Designing a minibinder for a zinc ribbon domain-containing protein

The target is a zinc ribbon domain-containing protein from Burkholderiales, and the sequence used here may be just one domain of it.

Target sequence: MAVGIAAVVSCMGGESKPGASEKTPEQLAAEEAACKADLQCWGDKNLIRATFACVPEVERQAKYSHKWIDGTLEPKFERFRWANKEHSVLTYLGDKVQFQNGFGAYQNVSYQCDYDPVAGKVLAVRTAAGRL

The starting design is a helical minibinder of 75 residues.

Starting sequence: DEEKREYFKRRFQYYFYNKFYKFMRGETSAKTPKEFFRQVDNEFGGDPGPLMREAYREARAEFREIFAELRAAAA

In silico complex, binder last:
Amino acid sequence: MAVGIAAVVSCMGGESKPGASEKTPEQLAAEEAACKADLQCWGDKNLIRATFACVPEVERQAKYSHKWIDGTLEPKFERFRWANKEHSVLTYLGDKVQFQNGFGAYQNVSYQCDYDPVAGKVLAVRTAAGRL
Amino acid sequence: DEEKREYFKRRFQYYFYNKFYKFMRGETSAKTPKEFFRQVDNEFGGDPGPLMREAYREARAEFREIFAELRAAAA
């Protein structure tokens, strides 16, 4: 059945965007600075960008094949913490990949990715056997 | 409520990324980003009520913005 959320969403997408005229550039900058100081805010805000940047680098750590075992509604990086709070750098952590070993068996791997949202760059990736 | 909406928005963001990951690998029938978003909208079908619909709409808009940003940086 193609009763689309898409159709409903399209119909509702109209006029509401301009309603943000209350915020000045100064207010937006203050909100950004407050978010940068708040781990939950900054980590949530940058999760998708970090995932885009970190996934290829995690995959590159596999000597042979890899496979992701996360569910469709599951994040590949489920935890995050400060790597360097002063420079707004985050470490994103997950354990939803398996790397194939030299005998063809897939082993669970945990991974950490240091991501700098301001620079838009991955700074480091670490992997270890096992789950978090 | 606001906590429920944020929770569903996060789940929809994971949903968008995981579907897009498959699209990037050529594992879907979509050939363009426009087709990709259309297919994801169709898969989400049904009317889950105003809270879920708002959460989906917000997640979709944010995902499109991030994707456009990353495409521009890669060009």
């Amino acid at each position: 059945m193609a009763v689309g959320i898409a159709a409903v969403v399209s119909c509702m997408g109209g006029e509401s965007k301009p309603g943000a005229s209350e915020k000045t550039p100064e207010q937006l900058a203050a909100e950004e600075a407050a978010c940068k100081a708040d781990l939950q805010c900054w980590g949530d805000k940058n999760l998708i960008r970090a995932t885009f940047a970190c996934v290829p680098e995690v995959e590159r750590q596999a000597k042979y094949s890899h496979k992701w075992i996360d569910g469709t509604l599951e994040p590949k990086f489920e935890r995050f913490r400060w790597a360097n709070k002063e420079h707004s750098v985050l470490t994103y952590l997950g354990d939803k990949v398996q790397f194939q070993n030299g005998f063809g068996a897939y082993q669970n791997v945990s991974y950490q990715c240091d991501y700098d949202p301001v620079a838009g760059k991955v700074l480091a990736v670490r992997t270890a056997a096992g789950r978090l | 409520d606001e906590e429920k909406r944020e929770y569903f928005k996060r789940r929809f963001q994971y949903y968008f990324y995981n579907k897009f990951y498959k699209f990037m690998r050529g594992e879907t029938s979509a050939k363009t980003p426009k087709e990709f978003f259309r297919q994801v909208d169709n898969e989400f079908g049904g009317d889950p009520g105003p809270l879920m619909r708002e959460a989906y709409r917000e997640a979709r808009a944010e995902f499109r913005e991030i994707f456009a940003e990353l495409r521009a940086a890669a060009a």

Every structure here is a computer model, and every verdict on binding comes from a prediction about the interface, not from an experiment.

The binder meets the target with helices 1 and 3. On helix 1, R10 forms a salt bridge with target D44, while Q13, Y17, F20 and M24 lie along a helical surface bearing target I48, T51 and F52. Binder R11, Y14, Y15 and N18 face the target loop from D70 to K76, and binder Y21 reaches target V55, E59 and the strand residue W68. From helix 3, F63, I66 and L70 gather around target F52, and E69 pairs with target R49. Each variant is made from, and compared with, the best design so far, called the reference.

1. F20Y, on helix 1, is predicted to be harmful. The tyrosine rests against target F52 as the phenylalanine did, but binder Y21 loses contact with target V55, and binder M24 with target F52. The added hydroxyl may be awkward to accommodate in this nonpolar spot, nudging its neighbours away. F20 stays.

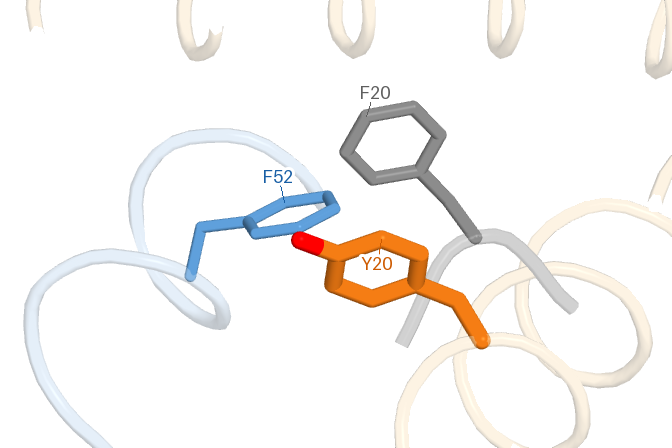
F20Y beside target F52, with the old side chain in gray, the new one in orange and the target's residues in blue. Each close-up shows one of several predicted models, with close polar atoms joined by dashes; the discussion ignores those that don't recur across predictions.

2. Y14I, also on helix 1, is predicted to be helpful. Isoleucine touches the same target residues as tyrosine, namely L47, L73, E74 and P75, and binder M24 comes away from target F52. These contacts do not explain the gain, though a compact hydrophobic group may fit better between the target's helix and loop. This variant becomes the reference.

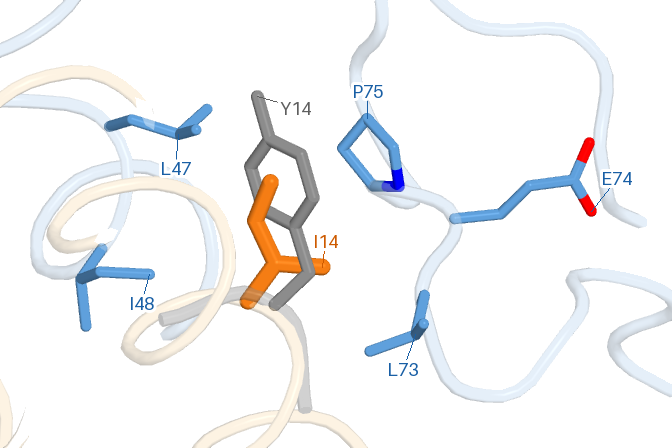
Y14I among target L47, I48, L73, E74 and P75.

3. R10K and Y15L, made together on helix 1, are predicted to be helpful. In the reference, R10 merely leans on target D44, whereas the lysine also forms a salt bridge with it. Leucine at position 15 keeps the tyrosine's contact with target L73 and gives up the one with T72. Either the charge pair or the simpler nonpolar contact could be responsible, and this variant cannot separate them. Both changes are carried forward.

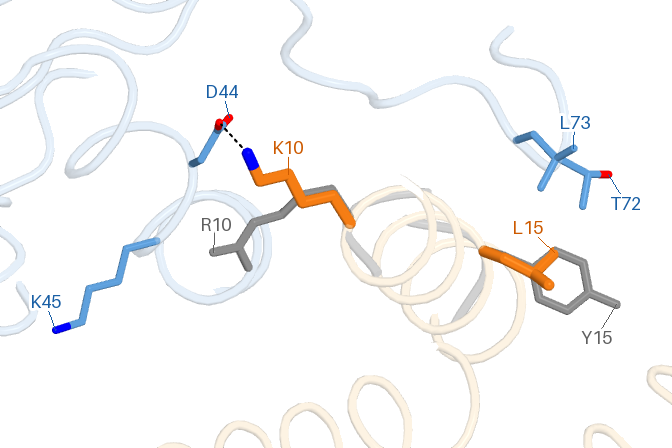
R10K and Y15L with target D44, K45, T72 and L73.

4. Combining K10N on helix 1 with E69W on helix 3 is predicted to be very harmful. Binder K10 was paired with target D44, and binder E69 with target R49. Their uncharged replacements only graze those partners, and the binder shifts on the target. Losing the salt bridges is a plausible cause, but the blame cannot be assigned to either change alone. Neither is kept.

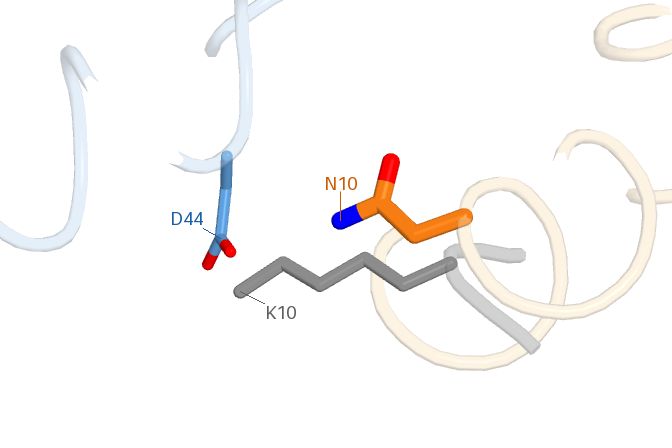
K10N next to target D44.

5. For Y17R, on helix 1, the change is predicted to be very harmful. The tyrosine lies against target T51, F52 and K76, in the middle of the site. With arginine, the model cannot place the binder reliably, so there are no new contacts to interpret. A flexible, positive side chain is probably a poor substitute for a flat ring here, especially beside a target lysine. Y17 remains.

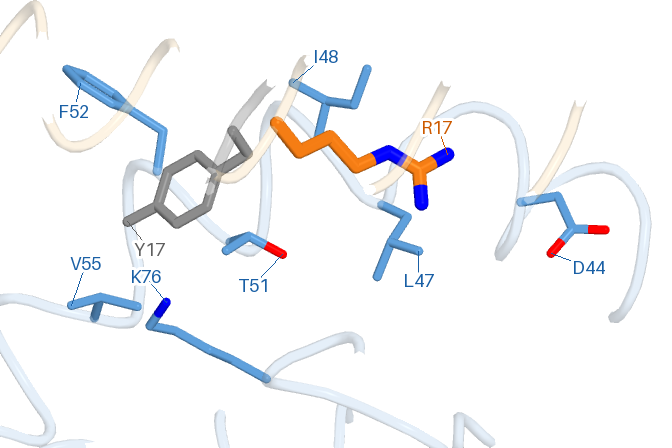
Y17R with target D44, L47, I48, T51, F52, V55 and K76.

6. The helix 1 pair Q13Y and Y17M is predicted to be strongly harmful. Tyrosine at position 13 hardly reaches target I48, which the glutamine lay against. Methionine at position 17 leaves target T51, F52 and K76 for L47, I48 and P75. Binder Y21 picks up target K76, but binder N18 loses its hydrogen bonds to target D70 and the G71 backbone, along with its packing against T72. The result is consistent with a need for the ring at position 17, although Q13Y may contribute. Both changes are dropped.

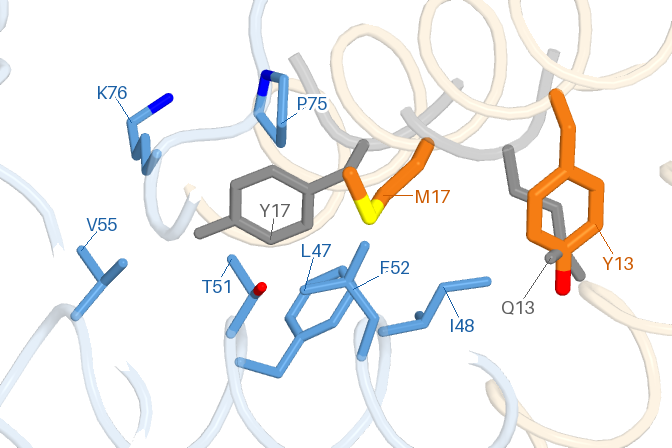
Y17M and Q13Y with target L47, I48, T51, F52, V55, P75 and K76.

7. On helix 3, I66M is predicted to be harmful. Isoleucine touches target I48, R49 and F52, and methionine lets go of F52. Helix 1 is affected too: binder Y17 trades target K76 for I48, binder N18 stops packing against target T72, and binder Y21 against target W68. The branched side chain seems to brace the binder against F52 in a way that the more flexible one does not. The reference keeps I66.

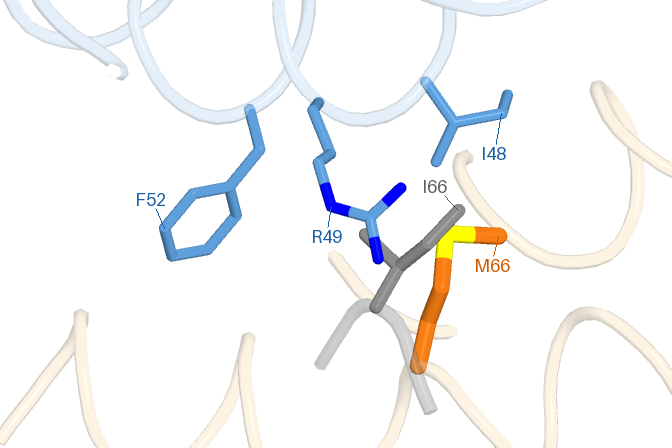
I66M against target I48, R49 and F52.

8. F20I, on helix 1, is predicted to be very harmful. The phenylalanine ring sits against target F52, and with isoleucine no trustworthy binding arrangement emerges. Since tyrosine also fared badly, though less so, this position appears to want an aromatic ring without a polar tip. Hydrophobicity alone is not enough, and F20 is retained.

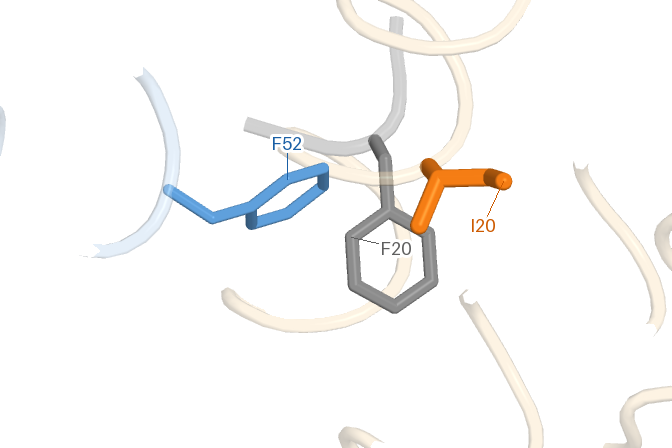
F20I beside target F52.

9. The helix 3 change F63I is predicted to be highly harmful. Phenylalanine spans target I48 and F52, while the shorter isoleucine reaches only I48. Binder Y21 loses its hydrogen bond and packing with target W68, and binder N18 its packing with target T72. A new salt bridge from binder R25 to target E59 does not compensate. Covering both I48 and F52 probably helps seat the whole binder, and F63 stays.

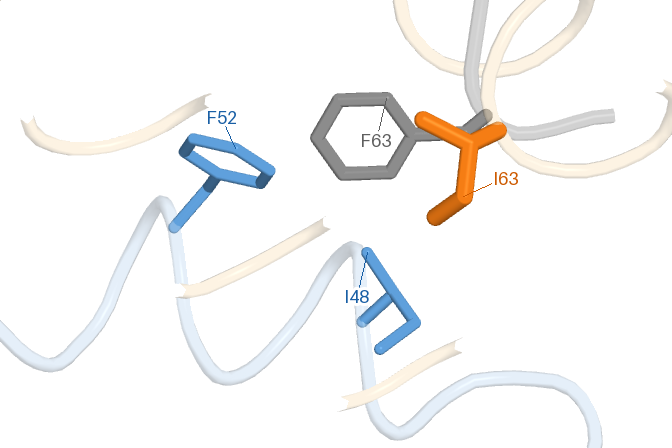
F63I with target I48 and F52.

10. Q13L, on helix 1, is predicted to be helpful. Both side chains lie against target I48, so the partner is unchanged. The likely difference is chemical, since leucine offers a hydrocarbon surface to a hydrocarbon neighbour, where glutamine brought a polar amide. Shape may count too, given how little the tyrosine of variant 6 touched I48. The design with L13 is the new reference.

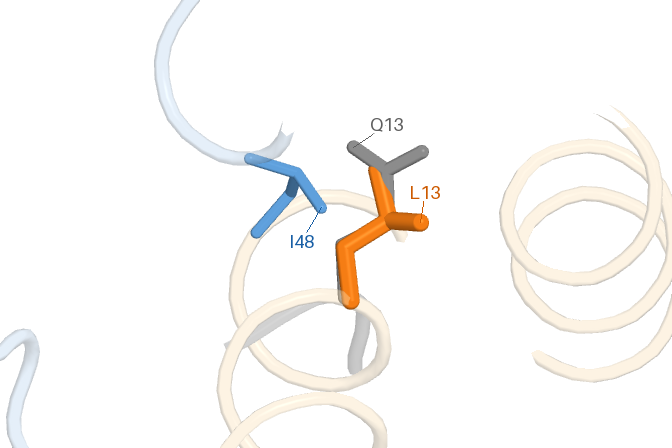
Q13L against target I48.

11. L70Y, on helix 3, is predicted to be harmless, with no clear gain. Tyrosine contacts target F52 just as leucine does. This position lies near the binder's C terminus and may have room for a larger side chain. The reference keeps L70.

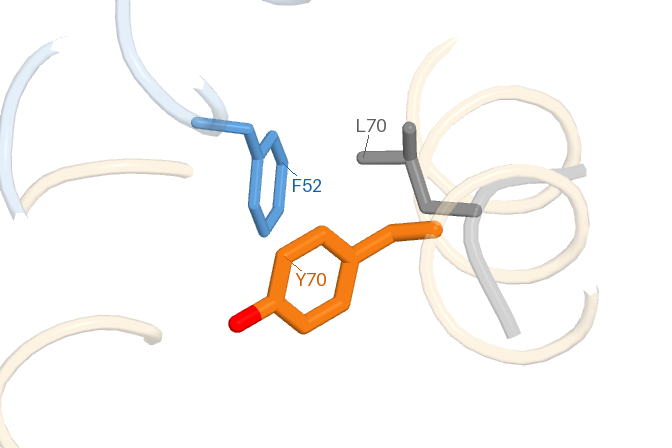
L70Y beside target F52.

12. Shortening the acid on helix 3 with E69D is predicted to be neutral. Aspartate preserves the salt bridge with target R49, whose long side chain can presumably adjust. Charge seems to matter more than length here. E69 stays.

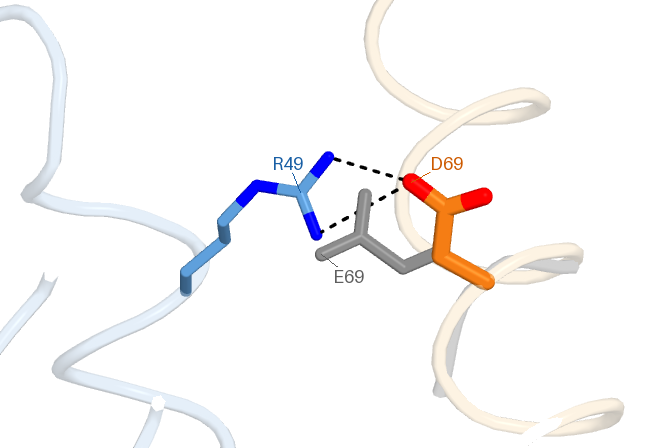
E69D with target R49.

13. Y21E, on helix 1, is predicted to be harmful. Tyrosine packs against target V55, E59 and W68 and hydrogen bonds to E59 and W68. Glutamate gives these up and brings a negative charge close to target E59. It does form a salt bridge with target K76, but binder N18 loses its hydrogen bond to target D70. Lost ring packing and charge repulsion probably outweigh the new pairing, and the change is discarded.

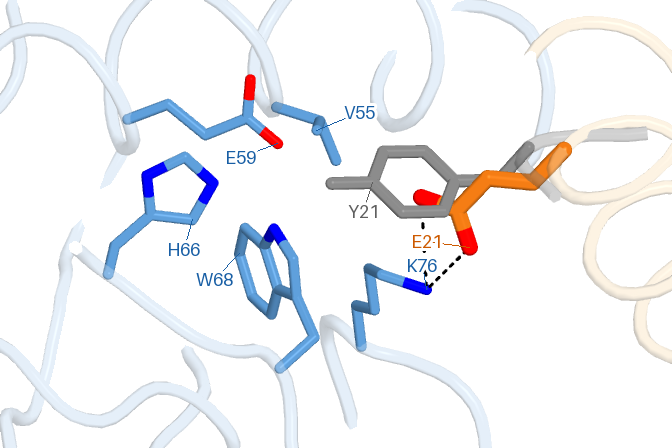
Y21E among target V55, E59, H66, W68 and K76.

14. Restoring arginine on helix 1 with K10R is predicted to be harmless. The binder shifts, but arginine packs against target D44 and keeps the salt bridge that lysine made. Either positive residue appears to serve, which suggests that the gain in variant 3 owed more to Y15L, although the background now includes L13. The reference retains K10.

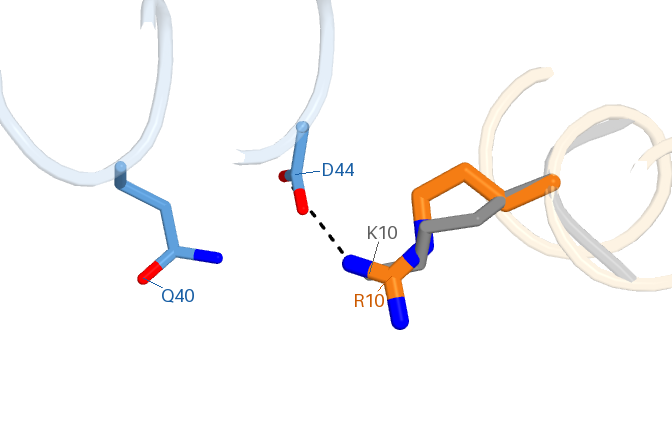
K10R near target Q40 and D44, with the old binder laid onto the new pose.

15. R11Y, on helix 1, is predicted to make no real difference. Arginine donates a hydrogen bond to the backbone of target L73, whereas tyrosine only brushes that residue. The bond therefore seems to add little, perhaps because water can replace it. R11 remains.

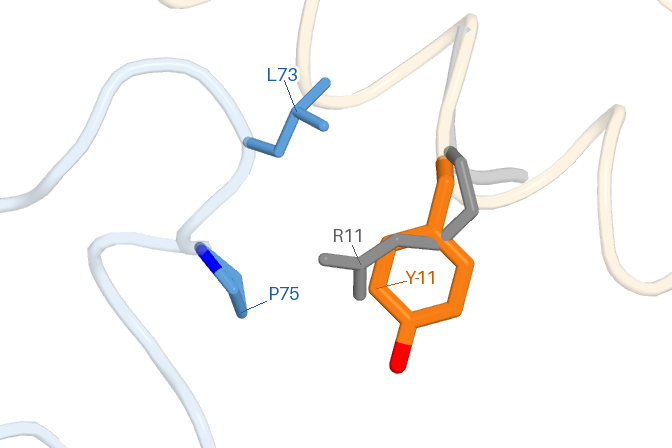
R11Y near target L73 and P75.

16. Like tyrosine at this helix 3 position, L70F is predicted to be harmless. Phenylalanine keeps the contact with target F52 and extends to R49 and A53. The wider reach brings no clear benefit, so more contact need not mean a better design. L70 is kept.

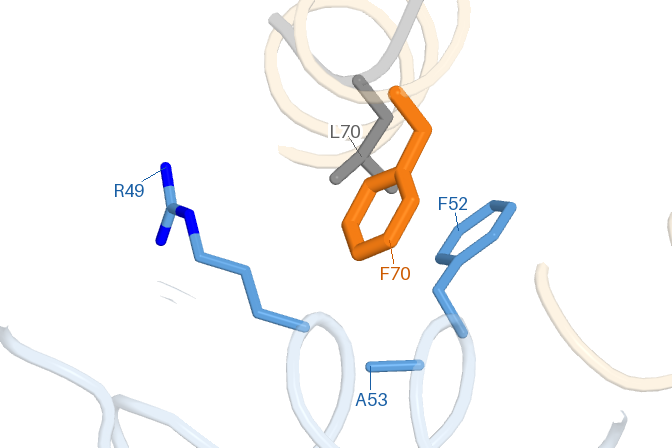
L70F with target R49, F52 and A53.

17. Together, F63W and L70T on helix 3 are predicted to be very harmful. Both new side chains still touch target F52, but tryptophan loses the phenylalanine's contact with target I48, and binder Y21 loses target V55. As in variant 9, position 63 no longer spans I48 and F52. The small, polar threonine may also be costly, and the effects cannot be separated. Neither change is adopted.

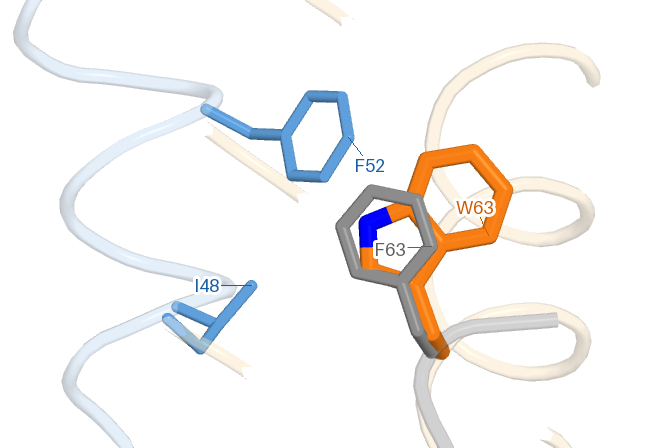
F63W with target I48 and F52.

The best design overall is variant 10, which carries R10K, Q13L, Y14I and Y15L. It is predicted to bind far better than the starting design, and its interface is modelled with confidence.

Final sequence: DEEKREYFKKRFLILFYNKFYKFMRGETSAKTPKEFFRQVDNEFGGDPGPLMREAYREARAEFREIFAELRAAAA

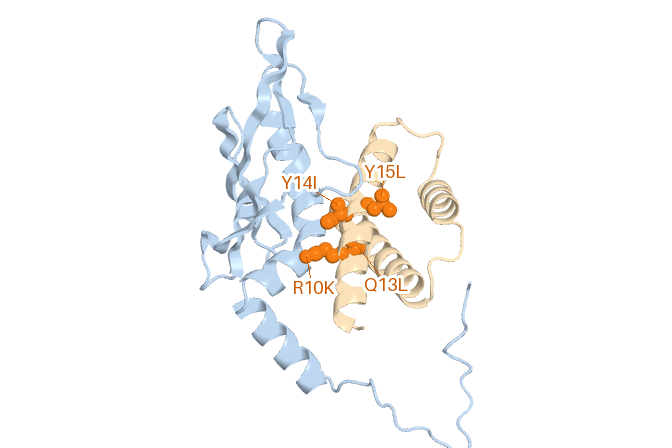
The whole final complex, with the target in pale blue, the binder in pale orange and the side chains that differ from the start as orange spheres.

What does this target want from a binder? The predictions favor a close-fitting nonpolar core around target I48 and F52, with phenylalanines at binder positions 20 and 63, isoleucine at 66 and tyrosine at 17. They also favor tyrosine at binder position 21, where it both packs and hydrogen bonds with target E59 and W68. Facing target I48, L47 and L73, they prefer aliphatic side chains: leucine at binder position 13, isoleucine at 14 and probably leucine at 15.

Binder N18 hydrogen bonds extensively to the target loop and looks worth preserving, though it is never itself changed. At the edges, the models support a positive residue at binder position 10 for target D44 and an acid at binder position 69 for target R49, with the exact choice mattering little. Binder position 11 tolerates tyrosine, and position 70 accepts leucine or an aromatic ring. The predictions argue against replacing the core rings, even with other hydrophobic or aromatic residues, and against putting a positive charge at binder position 17, placing an acid beside target E59, or removing both edge salt bridges at once.